# Nanobody mutations against a ketosteroid isomerase-like protein from Frankia

Target sequence: MTIAPDAVAVVRAFTTALGAGDVGTCLGLLAEDIVFAEAASLPFGGEWVGKSGFVALLKAVGRDYDVRLEPPTVDAAGDAVLVRVFGTFTSRRTGRSMPMKVLDLYRLRDGLVVRVDVYYQDCLALRELGGHPSDGAAEAATR

Starting nanobody, numbered sequentially like the target: EVQLVESGGGLVQAGGSLRLSCVASGITSLSPIMAWYRQPPGNERDWVATILGERTFYADSVKGRFTVSRDNAKNTLYLQMNSLEPEDTATYYCWDTERQIWGQGTLVTVSS

Predicted structure:
Amino acid sequence: MTIAPDAVAVVRAFTTALGAGDVGTCLGLLAEDIVFAEAASLPFGGEWVGKSGFVALLKAVGRDYDVRLEPPTVDAAGDAVLVRVFGTFTSRRTGRSMPMKVLDLYRLRDGLVVRVDVYYQDCLALRELGGHPSDGAAEAATR
Amino acid sequence: EVQLVESGGGLVQAGGSLRLSCVASGITSLSPIMAWYRQPPGNERDWVATILGERTFYADSVKGRFTVSRDNAKNTLYLQMNSLEPEDTATYYCWDTERQIWGQGTLVTVSS
């Protein structure tokens, strides 16, 4: 089964709008029941549901990081769209930066984005950059 | 230099219609992604509508009443606004998503 002809164009529009901070256009390209699935080990990990979930996700990421993304590559991948992302994450707490490679797997329904699964090359390093050591931050919060 | 200039705003009674235009100069073609935003008096800018090629997308508050369209030969983006309500009163801005350029805005006032 091949992907619908306009799917790559829709995903490219979404990534362009996201990179430009055009949140309104992003919201317009999402299905009402959109799910963003972020890596569970990150401070913004888990499933973010709906358009309000997307906005909350942007806020959660921005709490710990300033993110600068290179223009991604967007390709059909079977019945999905694969986005290859290269970015620089900067800790808001310390000002330290690191590069990160990310793969986003997009699924569409009726020309709208309905699911995004996000895969980071190094979740542990990204978590630590944001000030969330695996054991130390949890112990500090319970004291 | 690339400039976006909106026009077509004005005073209209509730239930009325207006068509806004946004003319782009300094470019050979409009970006594939163009949008309309509006700023109500004393408030933040709110997203209204986006056009991606032939596909159109709308904020819930305007869906069914507003139509975004484009004429690539004239480098012009349009917003047809029908069944206007006082809550639609705002300065309307054209936005080029790829170039990250705002127009200067055109005021729409809807009286009850």
């Amino acid at each position: 089964m091949t992907i619908a002809p306009d799917a790559v164009a829709v995903v490219r529009a979404f990534t362009t709008a996201l990179g430009a901070g055009d949140v309104g256009t992003c919201l317009g390209l999402l299905a009402e029941d959109i799910v963003f699935a972020e890596a569970a080990s990150l401070p913004f990990g888990g499933e973010w549901v709906g358009k309000s979930g997307f906005v909350a996700l942007l806020k959660a990421v921005g709490r710990d990081y300033d993110v600068r993304l290179e223009p991604p590559t967007v390709d059909a991948a079977g019945d999905a769209v694969l986005v290859r992302v290269f970015g620089t994450f900067t800790s808001r707490r310390t000002g330290r930066s690191m590069p990160m490679k990310v793969l986003d797997l997009y699924r569409l329904r009726d020309g709208l984005v309905v699911r995004v699964d996000v895969y980071y090359q190094d979740c542990l390093a990204l978590r630590e950059l944001g000030g969330h050591p695996s054991d130390g931050a949890a112990e500090a919060a319970t004291r | 230099e690339v400039q976006l200039v909106e026009s077509g705003g004005g005073l209209v009674q509730a239930g009325g219609s207006l068509r806004l235009s946004c003319v782009a100069s300094g470019i050979t073609s409009l970006s594939p992604i163009m949008a309309w935003y509006r700023q109500p008096p004393g408030n933040e800018r709110d997203w209204v509508a986006t056009i991606l090629g032939e596909r159109t997308f709308y904020a819930d508050s305007v869906k069914g009443r507003f139509t975004v369209s484009r004429d690539n030969a004239k480098n012009t983006l349009y917003l047809q606004m029908n069944s206007l309500e006082p809550e639609d009163t705002a300065t309307y801005y054209c936005w080029d998503t790829e170039r990250q350029i705002w127009g200067q805005g055109t005021l729409v006032t809807v009286s009850s």

Every structure and binding effect described here is computed, and none should be taken as an experimental finding.

## L52V

The first candidate shortens the nanobody's L52, a CDR2 residue that rests against V10 and A13 in a target helix. The predicted verdict is a gain, so L52V becomes the incumbent, the best design so far.

V52 keeps the contact with A13 and gives up V10, while the binder's R55 now packs against target D6. A compact hydrophobic side chain probably fits this helix face more comfortably.

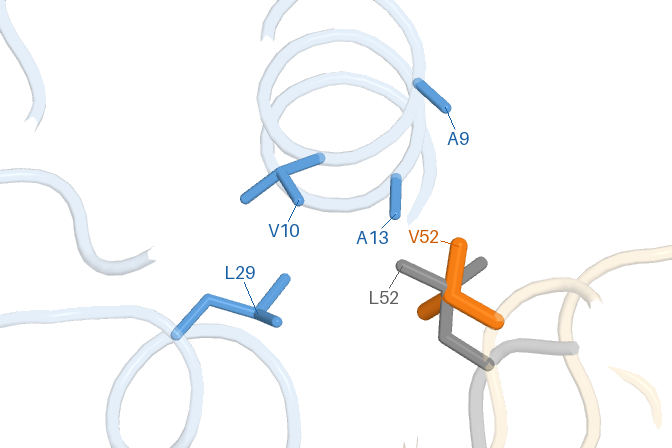
L52V beside target A9, V10, A13 and L29, with the old side chain gray, the new one orange and target residues blue. Only one of the repeated predictions is pictured each time, with dashes for its possible hydrogen bonds; a bond that most other predictions lack is treated as absent in the text.

## E98D

In CDR3, E98 lies against target T16. The predicted effect of E98D, judged against the incumbent, is a reduction in binding, and E98 stays.

Aspartate keeps the charge but is one methylene shorter and only grazes T16, so lost reach is the likely cost. A like-charge approach between binder D60 and target E32 also disappears, without rescuing the candidate.

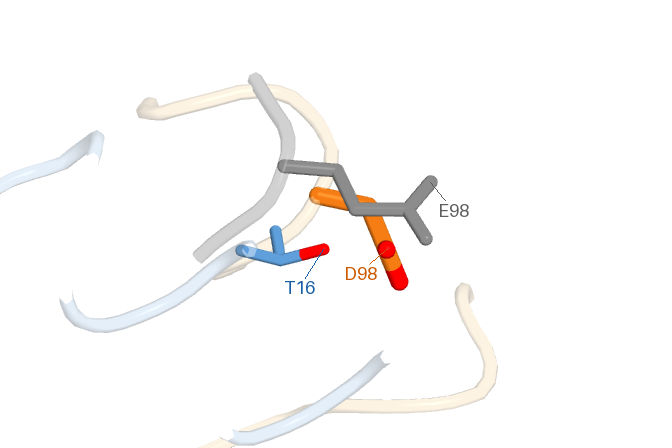
E98D beside target T16.

## T97R

T97, also in CDR3, contacts target T16 and A17 and hydrogen-bonds to target D22. The T97R variant is predicted to bind far less tightly than the incumbent and is discarded.

No reliable bound arrangement emerges. Arginine might seem a natural partner for D22, but its long, charged side chain may be hard to accommodate against the helix.

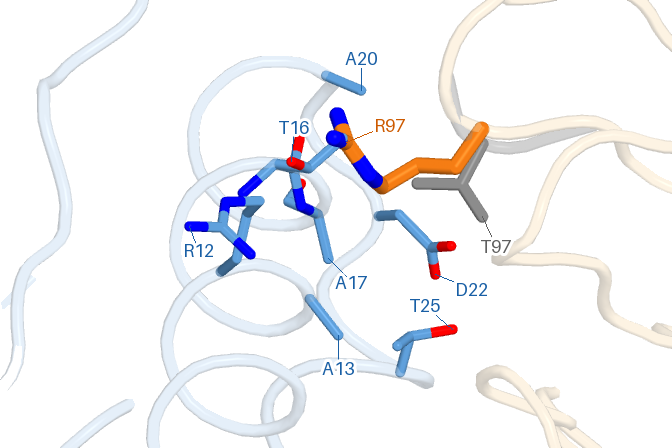
T97R laid onto the earlier design's pose, near target T16, A17 and D22.

## V52N

The incumbent's V52 sits against target A13. Predicted affinity after V52N is sharply reduced, so valine remains.

The variant cannot be placed on the target with confidence. Asparagine is near valine in size, which suggests a problem of polarity: an alanine methyl group offers an amide no hydrogen-bonding partner.

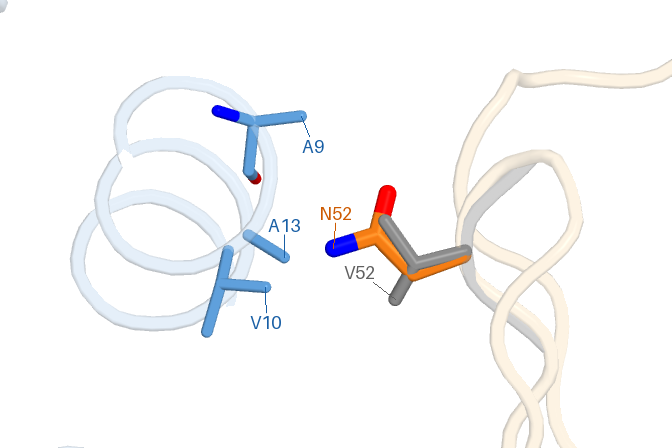
V52N laid onto the earlier design's pose, near target A9, V10 and A13.

## T50W

T50 in CDR2 both packs against and hydrogen-bonds to target T25. For T50W, the computed verdict is a large loss, and the incumbent stands.

The binding geometry becomes uncertain. Tryptophan removes the hydroxyl and probably forces a bulky ring into a space suited to a small residue.

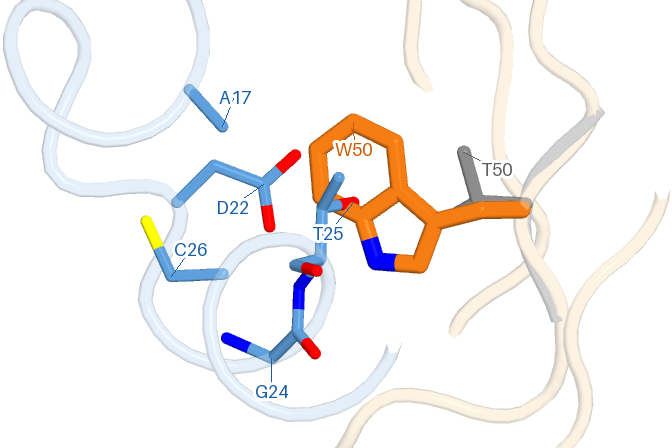
T50W laid onto the earlier design's pose, near target D22, G24 and T25.

## W95Y

W95 in CDR3 donates a hydrogen bond to target D22. Relative to the incumbent, W95Y reduces predicted binding and is not kept.

Y95 touches D22 without hydrogen-bonding to it, and the binder's R55 loses its packing against target D6. Tyrosine has a donor too, but presumably presents it in a different place from the indole NH.

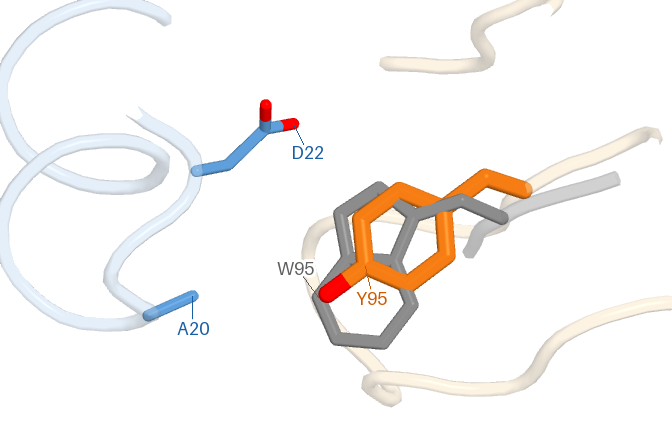
W95Y beside target A20 and D22.

## W95S

This candidate replaces the same tryptophan, a hydrogen-bond partner of target D22, with serine. The complex is predicted to be much weaker than the incumbent's, so W95 stays.

No dependable pose is found. Serine is probably too short to reach D22, and it leaves the ring's volume unfilled.

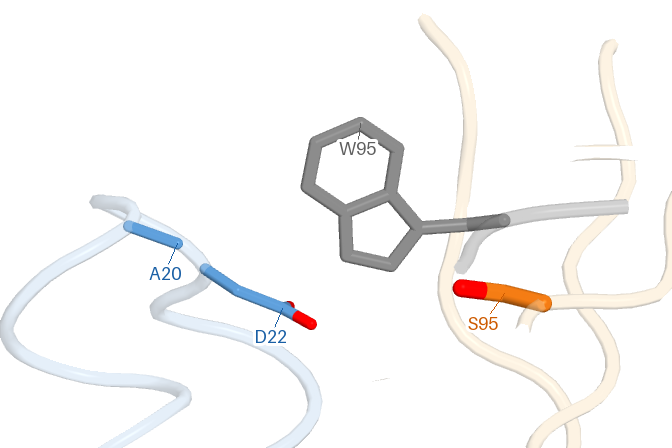
W95S beside target A20 and D22.

## F57D

F57 in CDR2 covers target G28, L29 and L112. Modelled affinity after F57D falls steeply, and the mutation is dropped.

The variant has no well-defined placement on the target. A likely reason is that aspartate removes a broad nonpolar surface and sets a charge against leucines, where little compensates for its lost water.

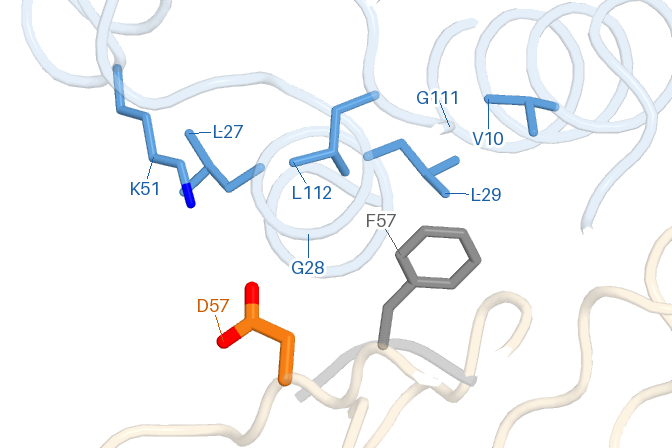
F57D near target G28, L29 and L112.

## T97L

Here leucine replaces the binder's T97, which touches target T16 and A17 and hydrogen-bonds to D22. The predicted verdict is a gain, making L52V/T97L the incumbent.

L97 packs against all three residues, though the hydrogen bond is gone. Added nonpolar contact apparently outweighs that bond. Taken with T97R, this suggests room for moderate hydrophobic bulk, but not for a long, charged side chain.

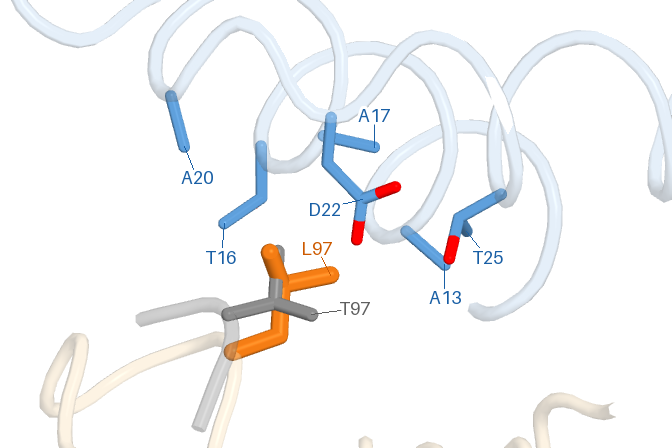
T97L near target T16, A17 and D22.

## V52N with L97 present

In the new incumbent, V52 contacts target A9 as well as A13. The predicted effect of V52N is a large reduction in binding, and valine is retained.

Once more the pose is unresolved. Seeing this in two backgrounds supports the inference that the alanine patch disfavors a polar amide.

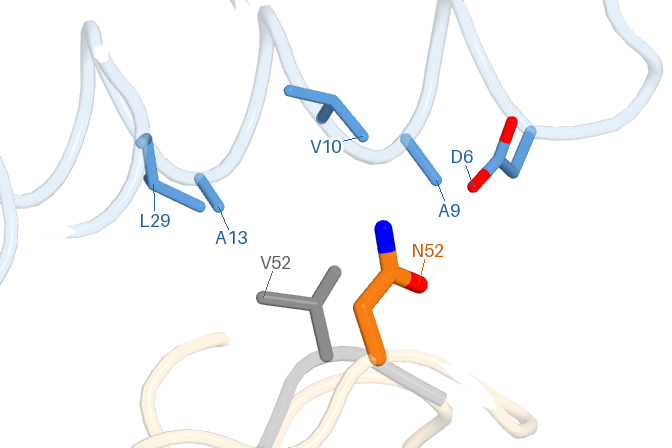
V52N near target A9, V10 and A13.

## V52L with L97 present

This mutation restores the starting leucine in place of V52, which lies against target A9 and A13. The variant is predicted to bind far less tightly than the incumbent and is set aside.

L52 touches V10 and A13 but not A9. Its longer side chain may seat less well against the helix, although this modest exchange of contacts does not explain the size of the loss.

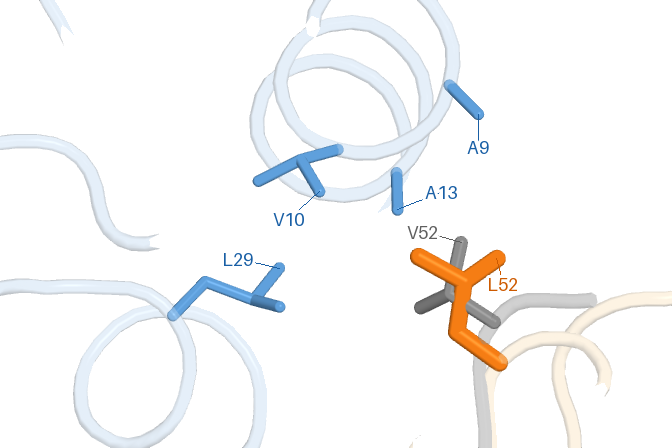
V52L near target A9, V10, A13 and L29.

## Q100R

Q100 in CDR3 rests on target A20. Predicted affinity after Q100R is greatly improved, and L52V/T97L/Q100R becomes the incumbent.

R100 keeps the A20 contact and adds a hydrogen bond to the backbone of target G19. Elsewhere, the binder's F57 picks up target V10. Arginine's reach probably lets it donate to a carbonyl near the helix end while its aliphatic stem lies on the alanine.

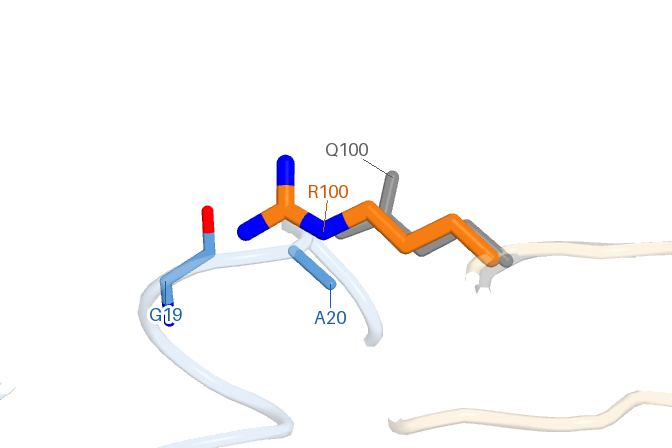
Q100R beside target G19 and A20.

## R55Y

R55 in CDR2 forms a salt bridge with target D6, hydrogen-bonds to the backbone of target D110 and touches G111. For R55Y, the computed verdict is a loss, so arginine stays.

Y55 merely packs against D6, and the binder's F57 loses target V10. Giving up the charge pair is the likely cost.

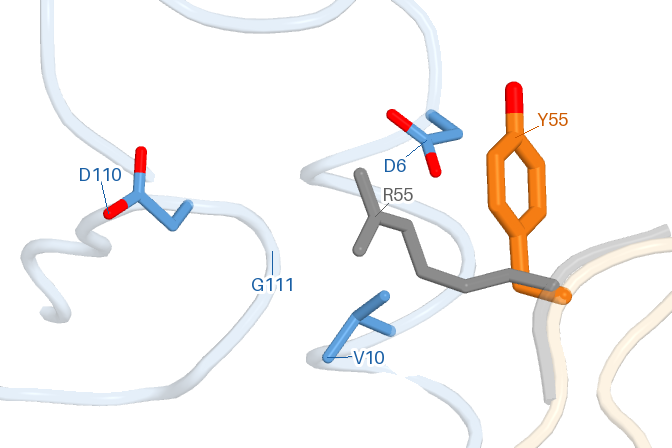
R55Y near target D6, V10, D110 and G111.

## R55K

Lysine now replaces the binder's R55, with its links to target D6, D110 and G111. The predicted effect against the incumbent is about neutral, and R55 is retained.

K55 preserves the D6 salt bridge and touches target V10, while the D110 and G111 contacts disappear. The binder's F57 loses V10, as it does with tyrosine. The comparison suggests that positive charge near D6 matters more than the backbone hydrogen bond.

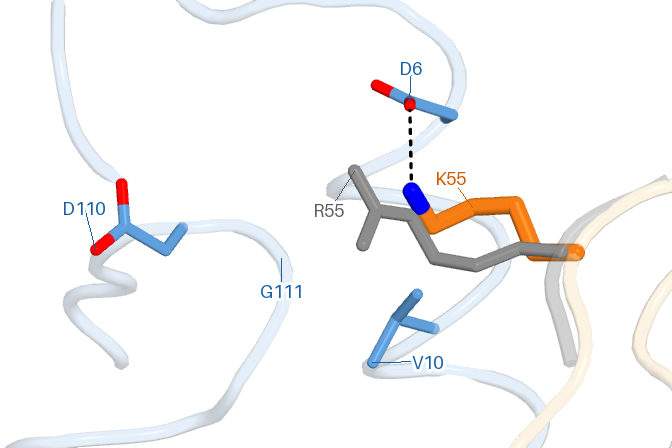
R55K near target D6, V10, D110 and G111.

## I33V

I33 in CDR1 packs against target A13. The I33V variant is predicted to bind about as tightly as the incumbent, which remains in place.

V33 makes the same contact, so isoleucine's extra carbon appears to contribute little.

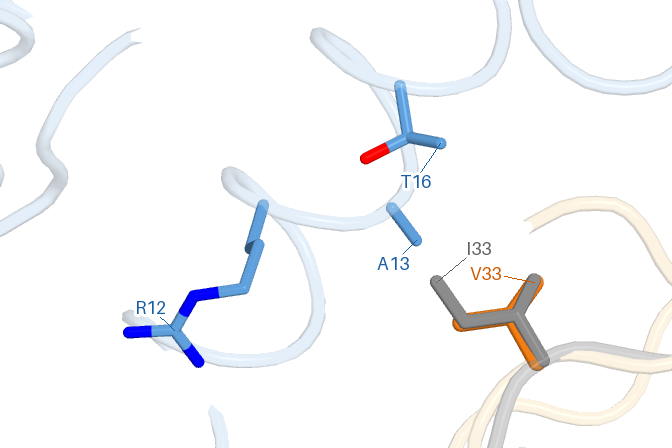
I33V beside target R12, A13 and T16.

## I33L

This candidate exchanges the binder's I33, on target A13, for its isomer leucine. Modelled affinity is essentially unchanged, and I33 stays.

L33 reaches target T16 as well as A13. Binder L97 gains target T25, while binder F57 loses target V10. These shifts may offset one another, and the position seems tolerant of different aliphatic shapes.

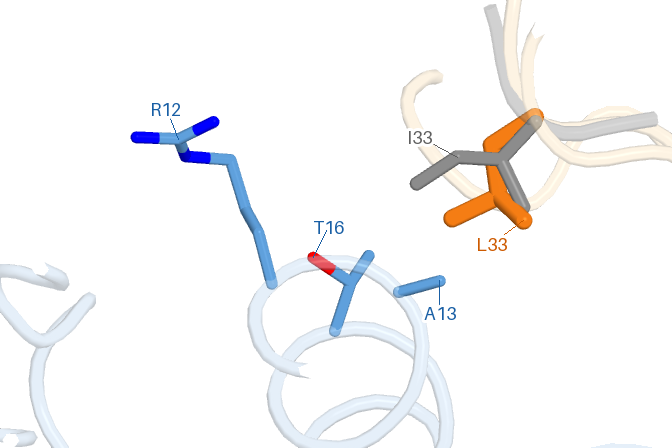
I33L beside target R12, A13 and T16.

## V52L with L97 and R100 present

Leucine again replaces the binder's V52, which contacts target A9 and A13. The predicted verdict is a loss, and the incumbent keeps valine.

L52 trades A9 for V10, and the binder's F57 loses its own V10 contact. Leucine may crowd its neighbor here. The penalty varies with the background, but valine is preferred in each comparison.

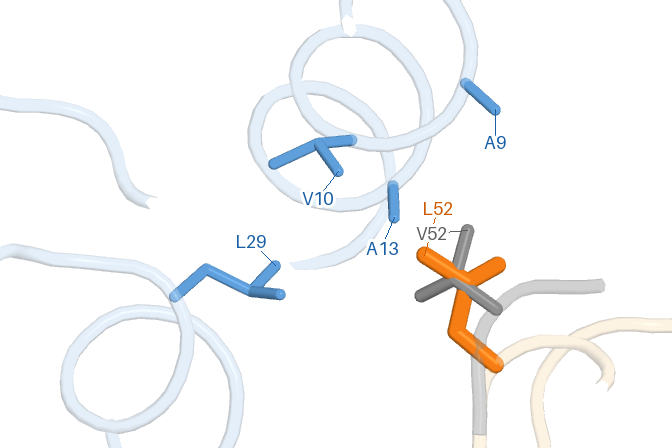
V52L near target A9, V10, A13 and L29.

## W95I

Isoleucine replaces the binder's W95, which hydrogen-bonds to target D22. Judged against the incumbent, predicted binding is greatly reduced, and the mutation is not adopted.

I95 makes no consistent contact with the target, and binder L97 gains target T25 while losing A17. Together with tyrosine and serine, this suggests that the position needs both a large ring and a well-placed donor.

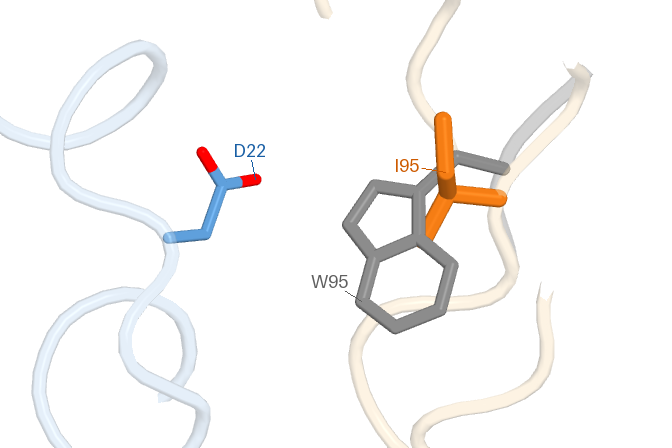
W95I beside target D22.

## The resulting design

The best design overall is L52V/T97L/Q100R. It is predicted to bind far better than the starting nanobody, with a confidently modelled interface.

Final sequence: EVQLVESGGGLVQAGGSLRLSCVASGITSLSPIMAWYRQPPGNERDWVATIVGERTFYADSVKGRFTVSRDNAKNTLYLQMNSLEPEDTATYYCWDLERRIWGQGTLVTVSS

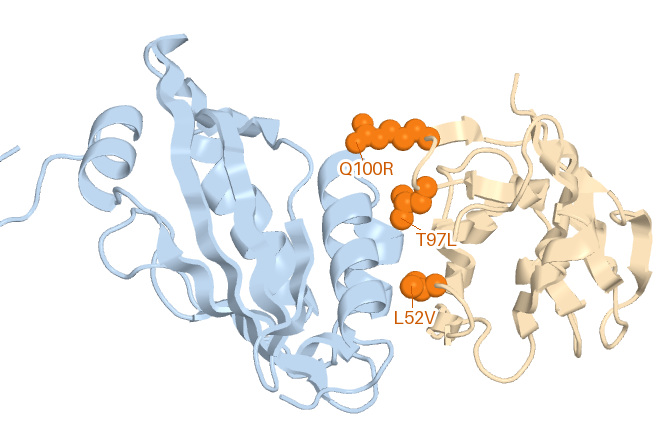
The whole final complex, with the target pale blue, the binder pale orange and side chains that differ from the start as orange spheres.

## What this target wants from a binder

The predictions favor well-fitted hydrophobic side chains along the target's helices. Binder position 52 prefers compact valine against target A9 and A13, and position 97 prefers leucine over target T16, A17 and D22. F57 covers target V10, L29 and L112, while position 33 accepts isoleucine, valine or leucine against target A13.

Among polar contacts, the predictions favor binder W95 donating to target D22, a small T50 bonding to target T25, and R100 reaching the backbone of target G19. Position 55 does best with arginine or lysine opposite target D6, and position 98 with glutamate's reach toward target T16. In the framework, Y37 also bonds to target D22 and W47 covers target G24, T25 and G28, but neither is varied here. Nor is binder D60, which remains near the like-charged target E32.

The predictions argue against asparagine or leucine at binder position 52, aspartate at 57 or 98, tryptophan at 50, arginine at 97 and tyrosine at 55. They also disfavor every tested replacement of W95, especially those without a ring.